# Mutational analysis of a nanobody designed against a Streptomyces DUF6197 protein

A loop tryptophan, next to a glycine and a proline, is the most distinctive residue of this site on a DUF6197 family protein from Streptomyces. The rest of the site is rich in aspartate and glutamate, spread over helices and loops. The binder is a 114-residue nanobody (VHH). All structures and binding outcomes here are computed, and none comes from an experiment.

Target sequence: MNHTPQVLRDAASLINEHGLYTGEQFVGPDGSYDLVAAIYQAGARILPGAFRTDAAAAIAFIKGCKRAMDAIRAFYTTLQAAYPEAHDDDEVIDTVSVWAEKGDWGPDQQPPTTSEIIGRLLRAAEALETQDSTTLAA

Starting nanobody: DVQLQESGGGLVQAGGSLRLSCAASGSLASFRIVGWWRQAPGKEREFVARIRSDNETELADSVKGRFTISIDSAENTLALQMNRLKPEDTAVYYCFAIRRRVYWGQGTQVTVSS

A model of the two together, with the target as the first chain:
């Protein structure tokens, strides 16, 4: 069973509950979440303390969780702006966080609202389920 | 907060050369990726070149063989050497740097006359 659609939906719920954080860590002082942190917690069902204080350690946790990383990659593929092509999972993680902060790639872009981020998570989940149905039917 | 400043843009005739520079308020070595992208009025934004922290470089196909990207560690500057310029290279050129977040310069205009 592919867990990615449900991970993306659960991440949307976490963002809705806790708010969006776009600073240098993965969890803000007010308890709000970076988009990648929300996906990680939805997939791993834990949120290590490093997410507040040690971004490098947090990235290692994220890359070590297949369920979280699969969902992060799935979300990454929906970003159609002219981002530099991601070379590895570190760049995939960065792209998702950067999009949530600044929007499409470029200095003149409008950041997405929290509602737009939630909407994209939900649409990405739905699109994956539609693709899976189409692939199985073929 | 990191500040990026581009310089070296201007007007040049086709076939000519320009060298763009980008100075950072923090060490360029602290970033995972530094690079350049461009946008002409009414056109899609276009990746130009980047250097990763492991010194891997990538250039867009449209500029390979003509543009070179480099870091001057002593000056803490990112450079883009642009040779054999064409009118289609006319754009605002932006440097960017990525650590956890993306930082952009303000852009410098490059205009290539025929």
């Amino acid at each position: 069973m592919n867990h990615t659609p449900q991970v993306l939906r659960d991440a949307a719920s976490l963002i809705n509950e806790h708010g969006l954080y776009t600073g240098e860590q993965f969890v803000g002082p007010d308890g709000s979440y970076d988009l990648v942190a929300a996906i990680y917690q939805a997939g791993a069902r834990i949120l290590p303390g490093a997410f507040r204080t040690d971004a490098a350690a947090a990235i290692a946790f994220i890359k070590g969780c297949k369920r979280a990383m699969d969902a992060i990659r799935a979300f990454y593929t929906t970003l159609q702006a002219a981002y530099p092509e991601a070379h590895d999972d570190d760049e995939v993680i960065d792209t998702v966080s950067v999009w949530a902060e600044k929007g499409d790639w470029g200095p003149d872009q409008q950041p997405p609202t929290t509602s737009e981020i939630i909407g994209r998570l939900l649409r990405a989940a739905e699109a994956l389920e539609t693709q899976d149905s189409t692939t199985l039917a073929a | 907060d990191v500040q990026l400043q581009e310089s070296g843009g201007g007007l040049v005739q086709a076939g000519g050369s320009l060298r763009l520079s980008c100075a950072a308020s923090g060490s360029l070595a602290s970033f995972r990726i530094v690079g350049w992208w461009r946008q002409a009025p009414g056109k899609e934004r276009e990746f130009v070149a980047r250097i990763r922290s492991d010194n891997e470089t990538e250039l867009a196909d449209s500029v390979k063989g003509r543009f070179t990207i480099s870091i001057d560690s002593a000056e803490n500057t990112l450079a883009l050497q642009m040779n054999r310029l064409k009118p289609e290279d006319t754009a605002v050129y932006y440097c960017f740097a990525i650590r956890r977040r993306v930082y952009w310069g303000q852009g410098t205009q490059v205009t290539v006359s025929s």

Numbering is sequential along each chain and follows no antibody scheme. In the starting model, the nanobody's Trp37, Phe96, Ile98, Val102 and Trp104 gather around target Trp105. Its arginines at positions 32, 52, 100 and 101 pair with target carboxylates. Every mutation is in the nanobody, and each candidate is built from and compared with the current lead, initially the starting design.

Candidate 1. If p.Arg32Thr is made in CDR1, binding to the target is likely to be poorer. Arg32 forms a salt bridge with target Asp94, which a short, neutral threonine cannot reproduce. That loss may matter in this background, but the variant has no reliable pose from which to confirm it. The starting design remains the lead.

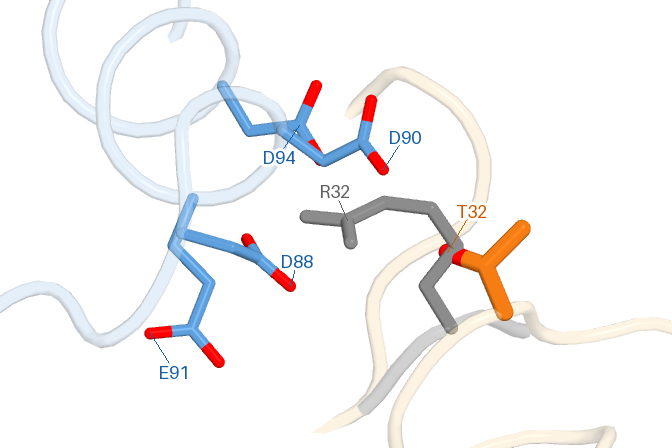
The p.Arg32Thr site with target Asp88, Asp90, Glu91 and Asp94, showing the old side chain in gray, the new one in orange and target residues in blue. Throughout, dashed lines are the polar contacts of just the one model drawn; the description keeps to bonds found in a majority of the models.

Candidate 2. The variant combining p.Arg32Val and p.Arg100Pro is predicted to lose much of its affinity. Besides the Arg32 salt bridge, it gives up the CDR3 arginine that pairs with target Asp34, hydrogen-bonds to Ser97 and rests against Glu24, Phe26 and Ala55. Neither replacement is charged, and proline also restricts the backbone. The complex cannot be modelled with confidence, and the two effects cannot be separated. Neither mutation is kept.

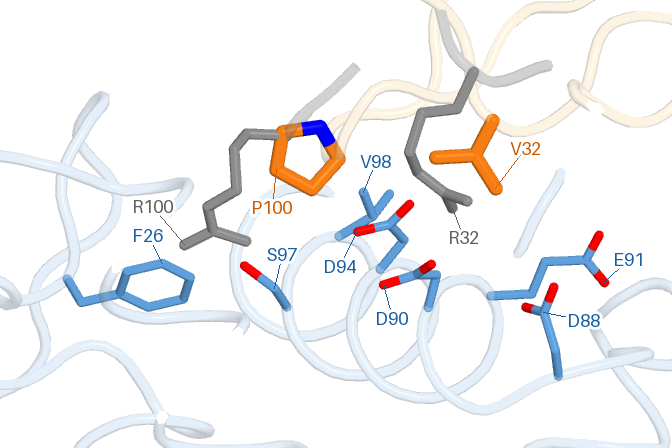
The p.Arg32Val and p.Arg100Pro sites with target Phe26, Asp90, Asp94 and Ser97.

Candidate 3. According to the structural model, p.Phe96Ile decreases binding to the target. Phe96, at the base of CDR3, lies against target Trp105. Isoleucine is still hydrophobic but lacks a flat ring, so it plausibly fits the indole less well, although the variant's placement is too uncertain to show this. Phe96 stays.

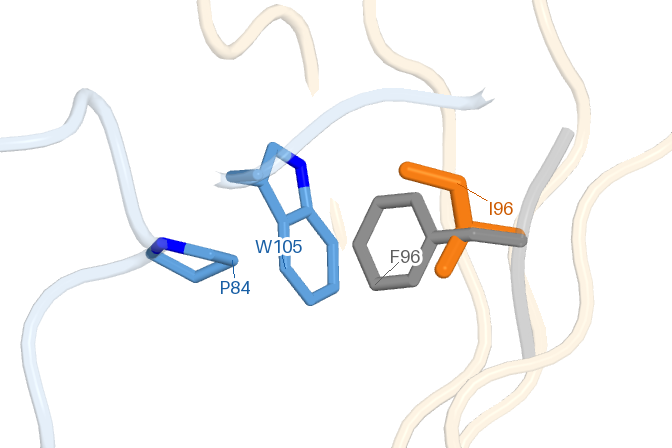
The p.Phe96Ile variant laid onto the earlier design's pose, with target Pro84 and Trp105.

Candidate 4. If p.Asp54Lys and p.Val102Leu are made together, binding is likely to be better. In CDR3, Val102 touches target Val98, Lys102 and Trp105; leucine keeps Val98 and Lys102 and adds a backbone hydrogen bond to target Glu101. CDR2 position 54 has no steady contact before or after, though a positive charge should suit this acidic surface. Nanobody Arg32 gains a salt bridge to target Asp90, while Arg52 loses its own to target Asp88. Credit cannot be divided between the mutations, and both enter the new lead.

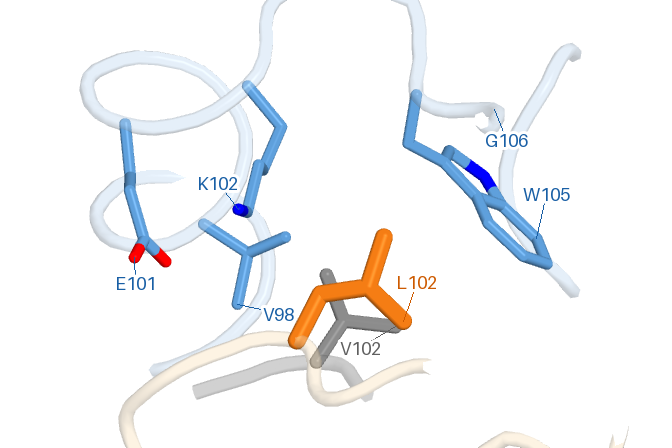
The p.Val102Leu site with target Val98, Glu101, Lys102 and Trp105.

Candidate 5. The p.Arg101His variant is expected to lose affinity. In CDR3, Arg101 forms a salt bridge with target Glu101 and a hydrogen bond to the backbone of target Thr22. Histidine instead hydrogen-bonds to Glu101 and the Gly23 backbone. Its neighbours also shift: nanobody Arg99 loses a salt bridge to target Glu24, and Arg100 loses contact with target Glu24 and Ala55. These combined changes may explain the decline in this background. The current lead is unchanged.

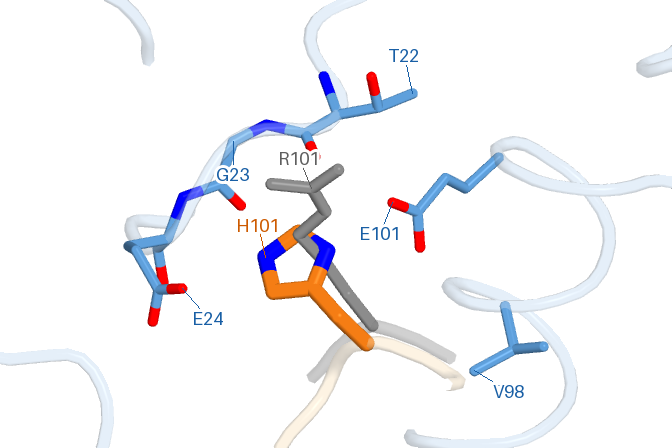
The p.Arg101His site with target Thr22, Gly23, Glu24 and Glu101.

Candidate 6. According to the model, p.Arg32Thr, now alongside Lys54 and Leu102, increases binding. Threonine gives up the salt bridges to target Asp90 and Asp94 but stays against both residues and hydrogen-bonds to Asp94. Nanobody Arg52 gains packing against target Glu91 and Ile98 against target Asp94, while Arg100 trades packing against target Glu24 for a hydrogen bond to its backbone. The nanobody's Tyr94 and Arg99 lose contacts with target Pro107 and Glu24, respectively. A smaller residue may let the loops settle closer, but the contrast with candidate 1 shows that any benefit depends on the background. This becomes the current lead.

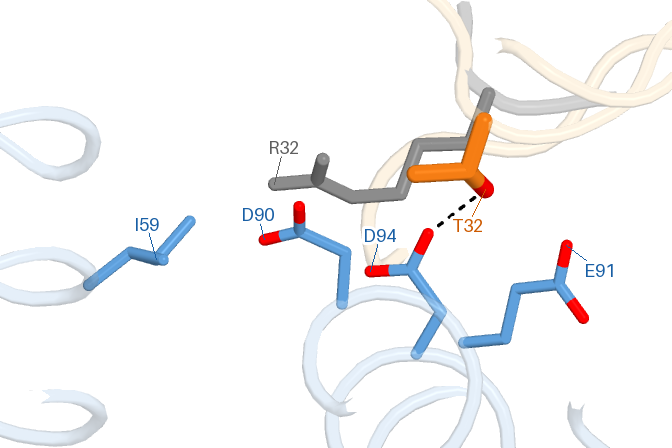
The p.Arg32Thr site with target Ile59, Asp90, Glu91 and Asp94.

Candidate 7. If p.Arg101Lys is made, binding is likely to be poorer. In the current lead, Arg101 forms salt bridges with target Glu24 and Glu101. Lysine keeps the Glu101 pairing and hydrogen-bonds to the Thr22 backbone, but only rests against Glu24. Positive charge alone evidently does not reproduce the arginine's contribution, and the mutation is dropped.

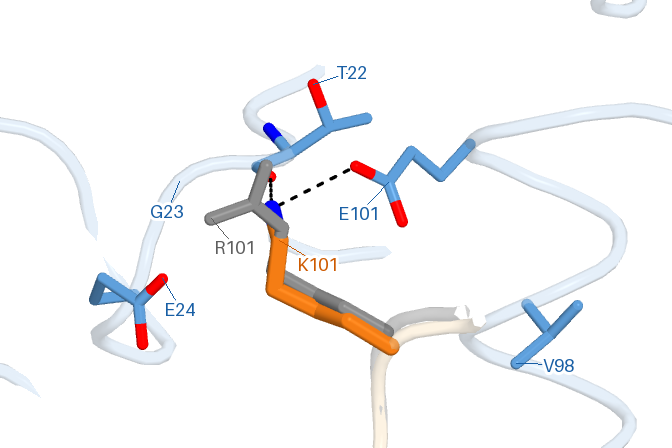
The p.Arg101Lys site with target Thr22, Glu24 and Glu101.

Candidate 8. The p.Leu102Gly variant is predicted to lose affinity. Leucine lies against target Val98 and Lys102, whereas glycine offers only a backbone hydrogen bond to target Glu101. New contacts from nanobody Thr32 to target Glu91 and from nanobody Trp104 to target Lys102 do not compensate. Removing the side chain entirely may leave CDR3 too flexible. Leu102 stays.

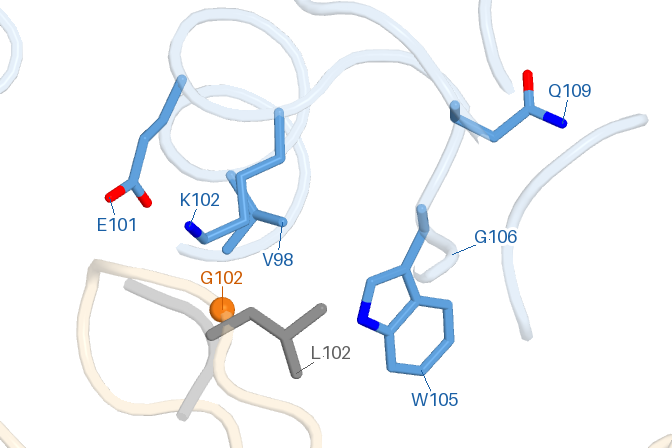
The p.Leu102Gly site with target Val98, Glu101, Lys102 and Trp105.

Candidate 9. In the structural model, p.Arg50Asn with p.Leu102Ile decreases binding. Arg50 in CDR2 reaches target Pro84, but the shorter asparagine finds no stable partner. Isoleucine keeps target Val98 and exchanges Lys102 for Trp105. Nanobody Arg99 gains salt bridges to target Asp90 and Asp94, without rescuing the result. Either mutation could be responsible, and neither is carried forward.

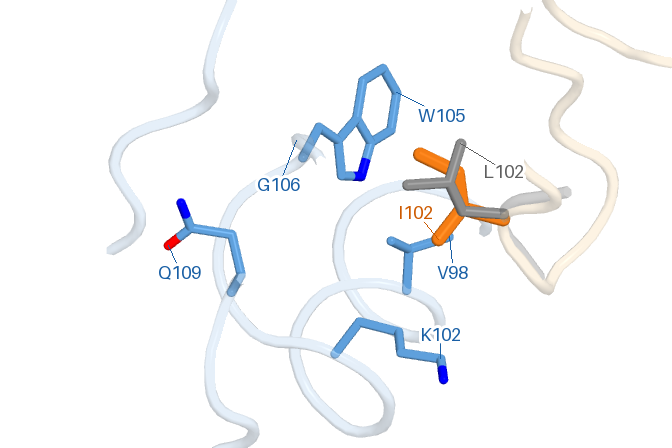
The p.Leu102Ile site with target Val98, Lys102 and Trp105.

Candidate 10. If p.Leu102Ser is made, binding is likely to be comparable. Serine loses the packing against target Val98 and Lys102 and makes a backbone hydrogen bond to the latter. Nanobody Arg99 again pairs with target Asp90 and Asp94, while Lys54 loses a salt bridge that it now makes to target Asp88 in the lead. Gains and losses may cancel, which suggests that hydrophobic bulk at position 102 is dispensable. The current lead stands.

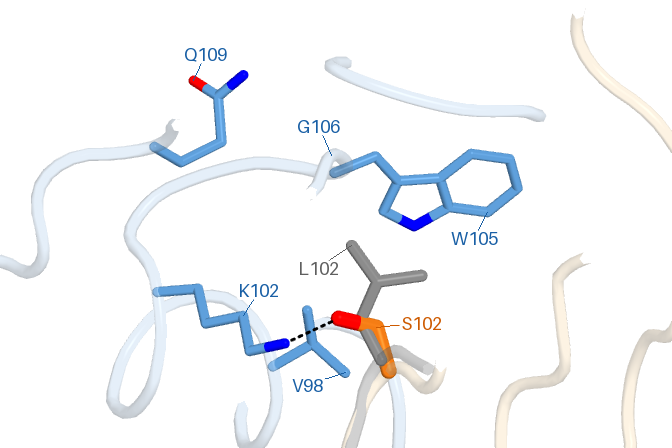
The p.Leu102Ser site with target Val98, Lys102 and Trp105.

Candidate 11. The variant carrying p.Glu56Gln and p.Arg101Gln is expected to lose affinity. In CDR2, Gln56 preserves the glutamate's hydrogen bond to target His87. Gln101 replaces the salt bridges to target Glu24 and Glu101 with hydrogen bonds to Glu101 and the Thr22 backbone. The visible change is thus at position 101, although the pairing prevents assigning the loss to it. Both mutations are dropped.

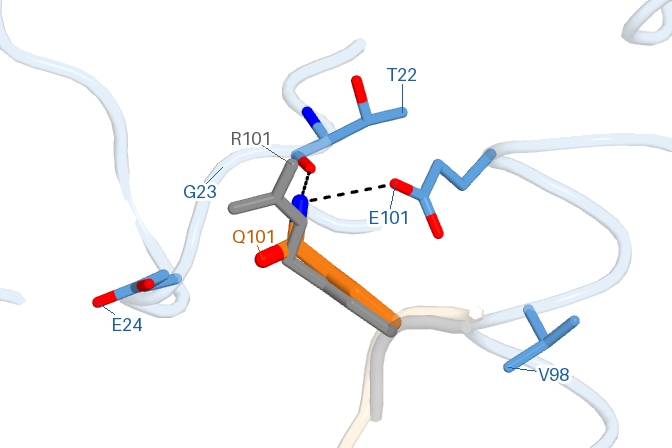
The p.Arg101Gln site with target Thr22, Glu24 and Glu101.

Candidate 12. According to the model, p.Arg52Glu decreases binding. Arg52 in CDR2 forms a salt bridge with target Glu91, lies along His87, and hydrogen-bonds to His87 and the Glu85 backbone. Glutamate loses these polar interactions and brings a like charge close to Glu91, where repulsion is probable. Nanobody Lys54 and Glu56 also lose their links to target Asp88 and His87, respectively. Arg52 is retained.

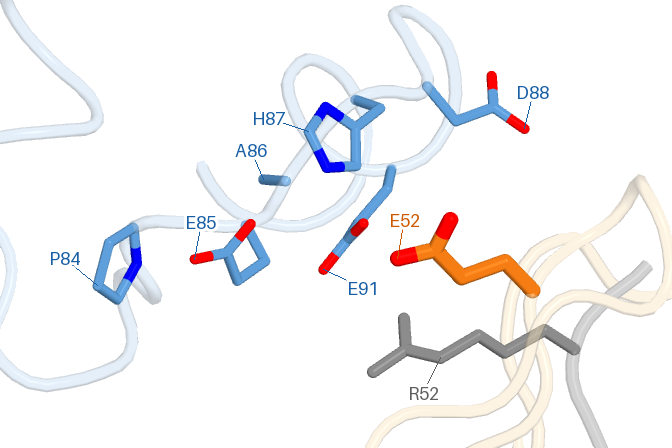
The p.Arg52Glu site with target Glu85, His87, Asp88 and Glu91.

Candidate 13. If p.Thr32Ile and p.Arg100Asn are made together, binding is likely to be far poorer. Isoleucine lacks the hydroxyl with which Thr32 can bond to target Asp94. Asparagine is neutral and probably too short to replace Arg100, which in the lead passes target Phe26 and Ile59, pairs with Asp34, and hydrogen-bonds to the Glu24 and Gln25 backbones. No dependable pose emerges, so these explanations remain inferences, and neither mutation is kept.

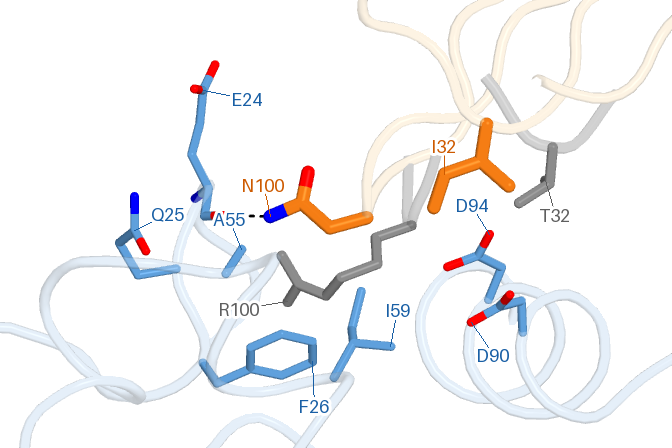
The p.Thr32Ile and p.Arg100Asn sites with target Glu24, Gln25, Phe26, Ile59 and Asp94.

Candidate 14. The variant with p.Thr32Pro and p.Arg100Leu is predicted to suffer a large loss of affinity. Proline merely grazes target Asp94. Leucine preserves contact with target Phe26 and Ile59 and makes backbone hydrogen bonds to Asp94 and Ser97, but loses the Asp34 salt bridge and the bonds to Glu24 and Gln25. The nanobody's Lys54 and Glu56 contacts also lapse. Hydrophobic contact at position 100 may be insufficient without the charged tip, though Pro32 could share the responsibility. The current lead is unchanged.

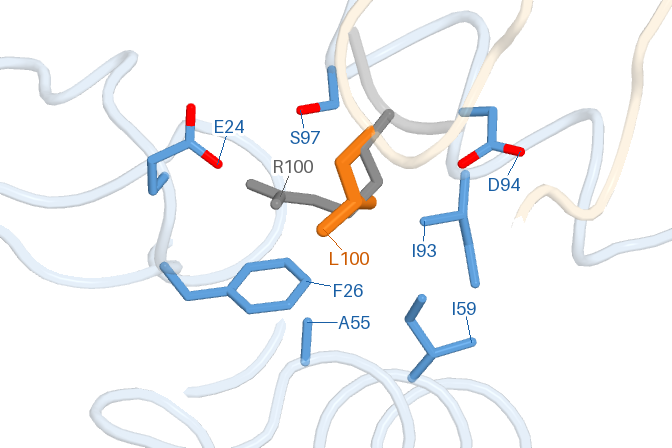
The p.Arg100Leu site with target Glu24, Phe26, Ile59, Asp94 and Ser97.

Candidate 15. According to the structural model, p.Arg52Tyr decreases binding. Tyrosine still lies against target His87 and Glu91 but makes neither the arginine's salt bridge nor its hydrogen bonds, and nanobody Arg50 loses contact with target Pro84. Filling the space appears to be only part of what Arg52 does, and the arginine stays.

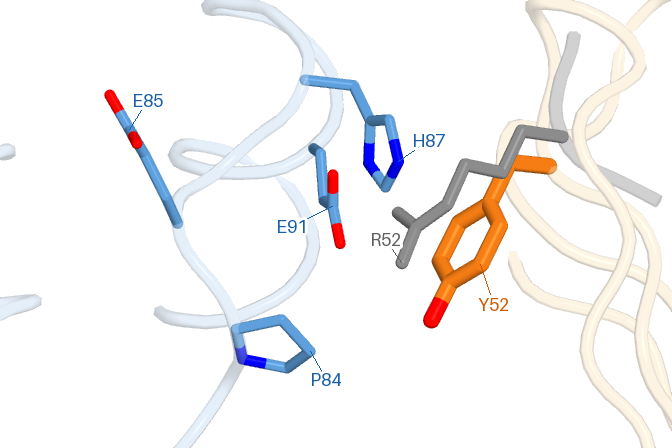
The p.Arg52Tyr site with target Pro84, Glu85, His87 and Glu91.

Candidate 16. If p.Arg101His is made in the lead that now carries Thr32, binding is likely to be better. Histidine replaces the salt bridges to target Glu24 and Glu101 with hydrogen bonds to Glu101 and the Gly23 backbone, much the same bonds as in candidate 5. This time no neighbouring contacts are lost. The backgrounds differ only at position 32, so Thr32 may favor a pose that suits the compact ring, although the contacts do not fully explain the gain. This becomes the current lead.

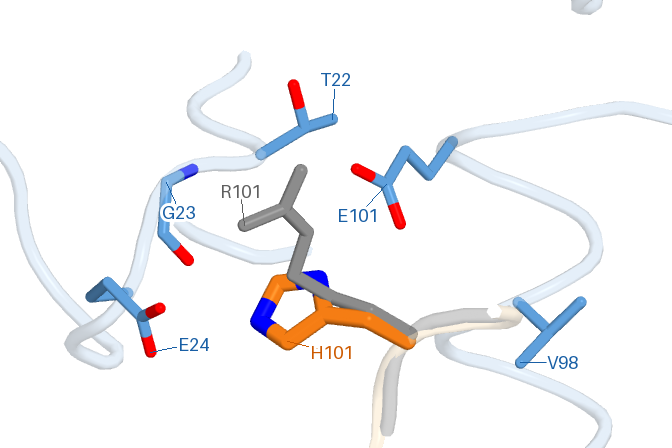
The p.Arg101His site with target Thr22, Gly23, Glu24 and Glu101.

Candidate 17. The p.Arg52Thr variant is expected to lose much of its affinity. Threonine only brushes target Asp88 and Glu91, and the bonds to Glu85 and His87 disappear. Nanobody Arg50 leaves target Pro84 and takes over the Glu91 salt bridge, but Glu56 loses target His87 and Arg100 loses target Ile59. Lacking both the reach and the charge of arginine probably makes this replacement especially costly. It is not kept.

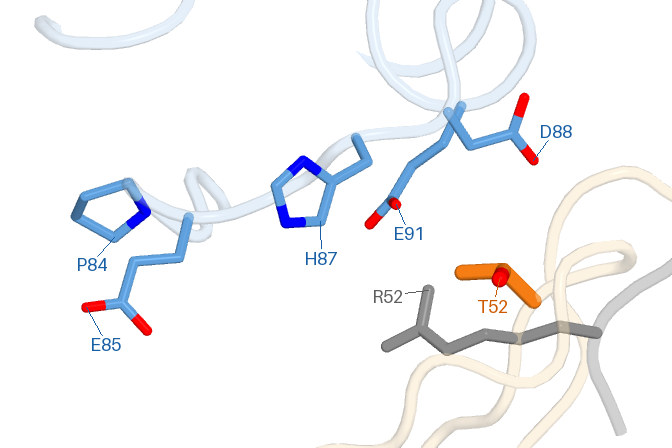
The p.Arg52Thr site with target Glu85, His87, Asp88 and Glu91.

Candidate 18. In the model, p.Ile98Ser decreases binding. Ile98 in CDR3 spans target Asp94 and Trp105. Serine still touches Trp105 and hydrogen-bonds to Asp94, but nanobody Thr32 loses its own bond to Asp94 and Ile33 loses contact with target Glu91. The new hydrogen bond seems a poor exchange for nonpolar bulk beside the tryptophan. Ile98 stays.

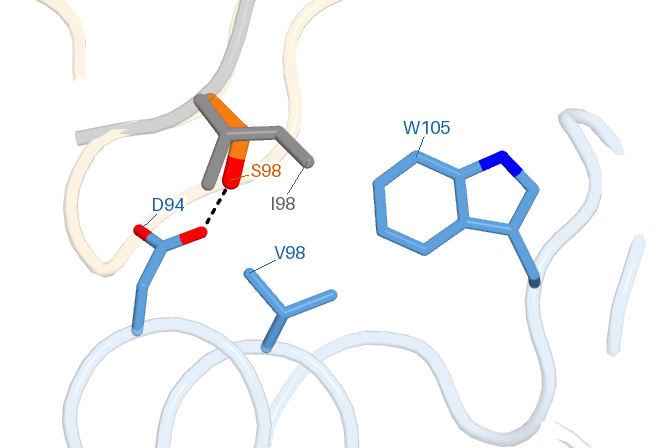
The p.Ile98Ser site with target Asp94, Val98 and Trp105.

The best design overall is candidate 16, which carries p.Arg32Thr, p.Asp54Lys, p.Arg101His and p.Val102Leu. It is predicted to bind far better than the starting design, with moderate confidence in the modelled interface.

Final nanobody: DVQLQESGGGLVQAGGSLRLSCAASGSLASFTIVGWWRQAPGKEREFVARIRSKNETELADSVKGRFTISIDSAENTLALQMNRLKPEDTAVYYCFAIRRHLYWGQGTQVTVSS

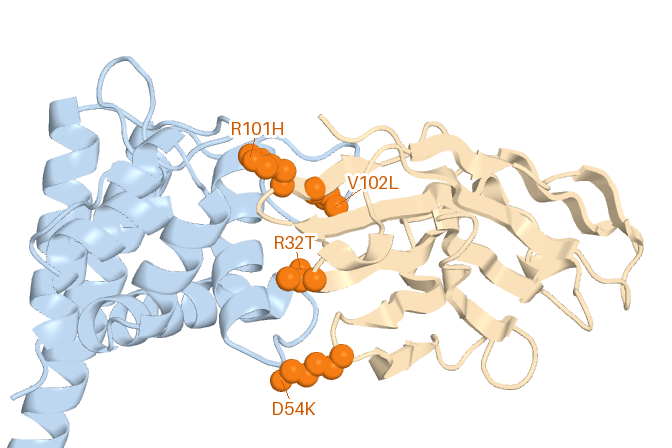
The whole final complex, with the target in pale blue, the nanobody in pale orange and the side chains that differ from the start as orange spheres.

The predictions favor a binder that covers target Trp105 with an aromatic ring at position 96 and a hydrophobic side chain at 98, with nanobody Trp104 against target Gly106 and Pro107. They favor long, positively charged side chains at two positions: Arg52, engaging target Glu85, His87 and Glu91, and Arg100, passing target Phe26 and Ile59 to reach Asp34. The evidence is firmer for Arg52, since position 100 is only ever changed together with position 32. In the final model, nanobody Arg50, Lys54 and Glu56 add contacts with target Pro84, Asp88 and His87, respectively.

Despite the acidic surface, the predictions do not favor positive charge everywhere. Compact hydrogen-bonding residues, Thr32 at target Asp94 and His101 at target Gly23 and Glu101, do better than arginine, but only once the earlier mutations are in place. Position 102 accepts leucine or serine. The changes to avoid are glycine at 102, a smaller side chain at 96 or 98, lysine at 101, a short, neutral or acidic residue at 52, and the joint loss of polar side chains at 32 and the charge at 100.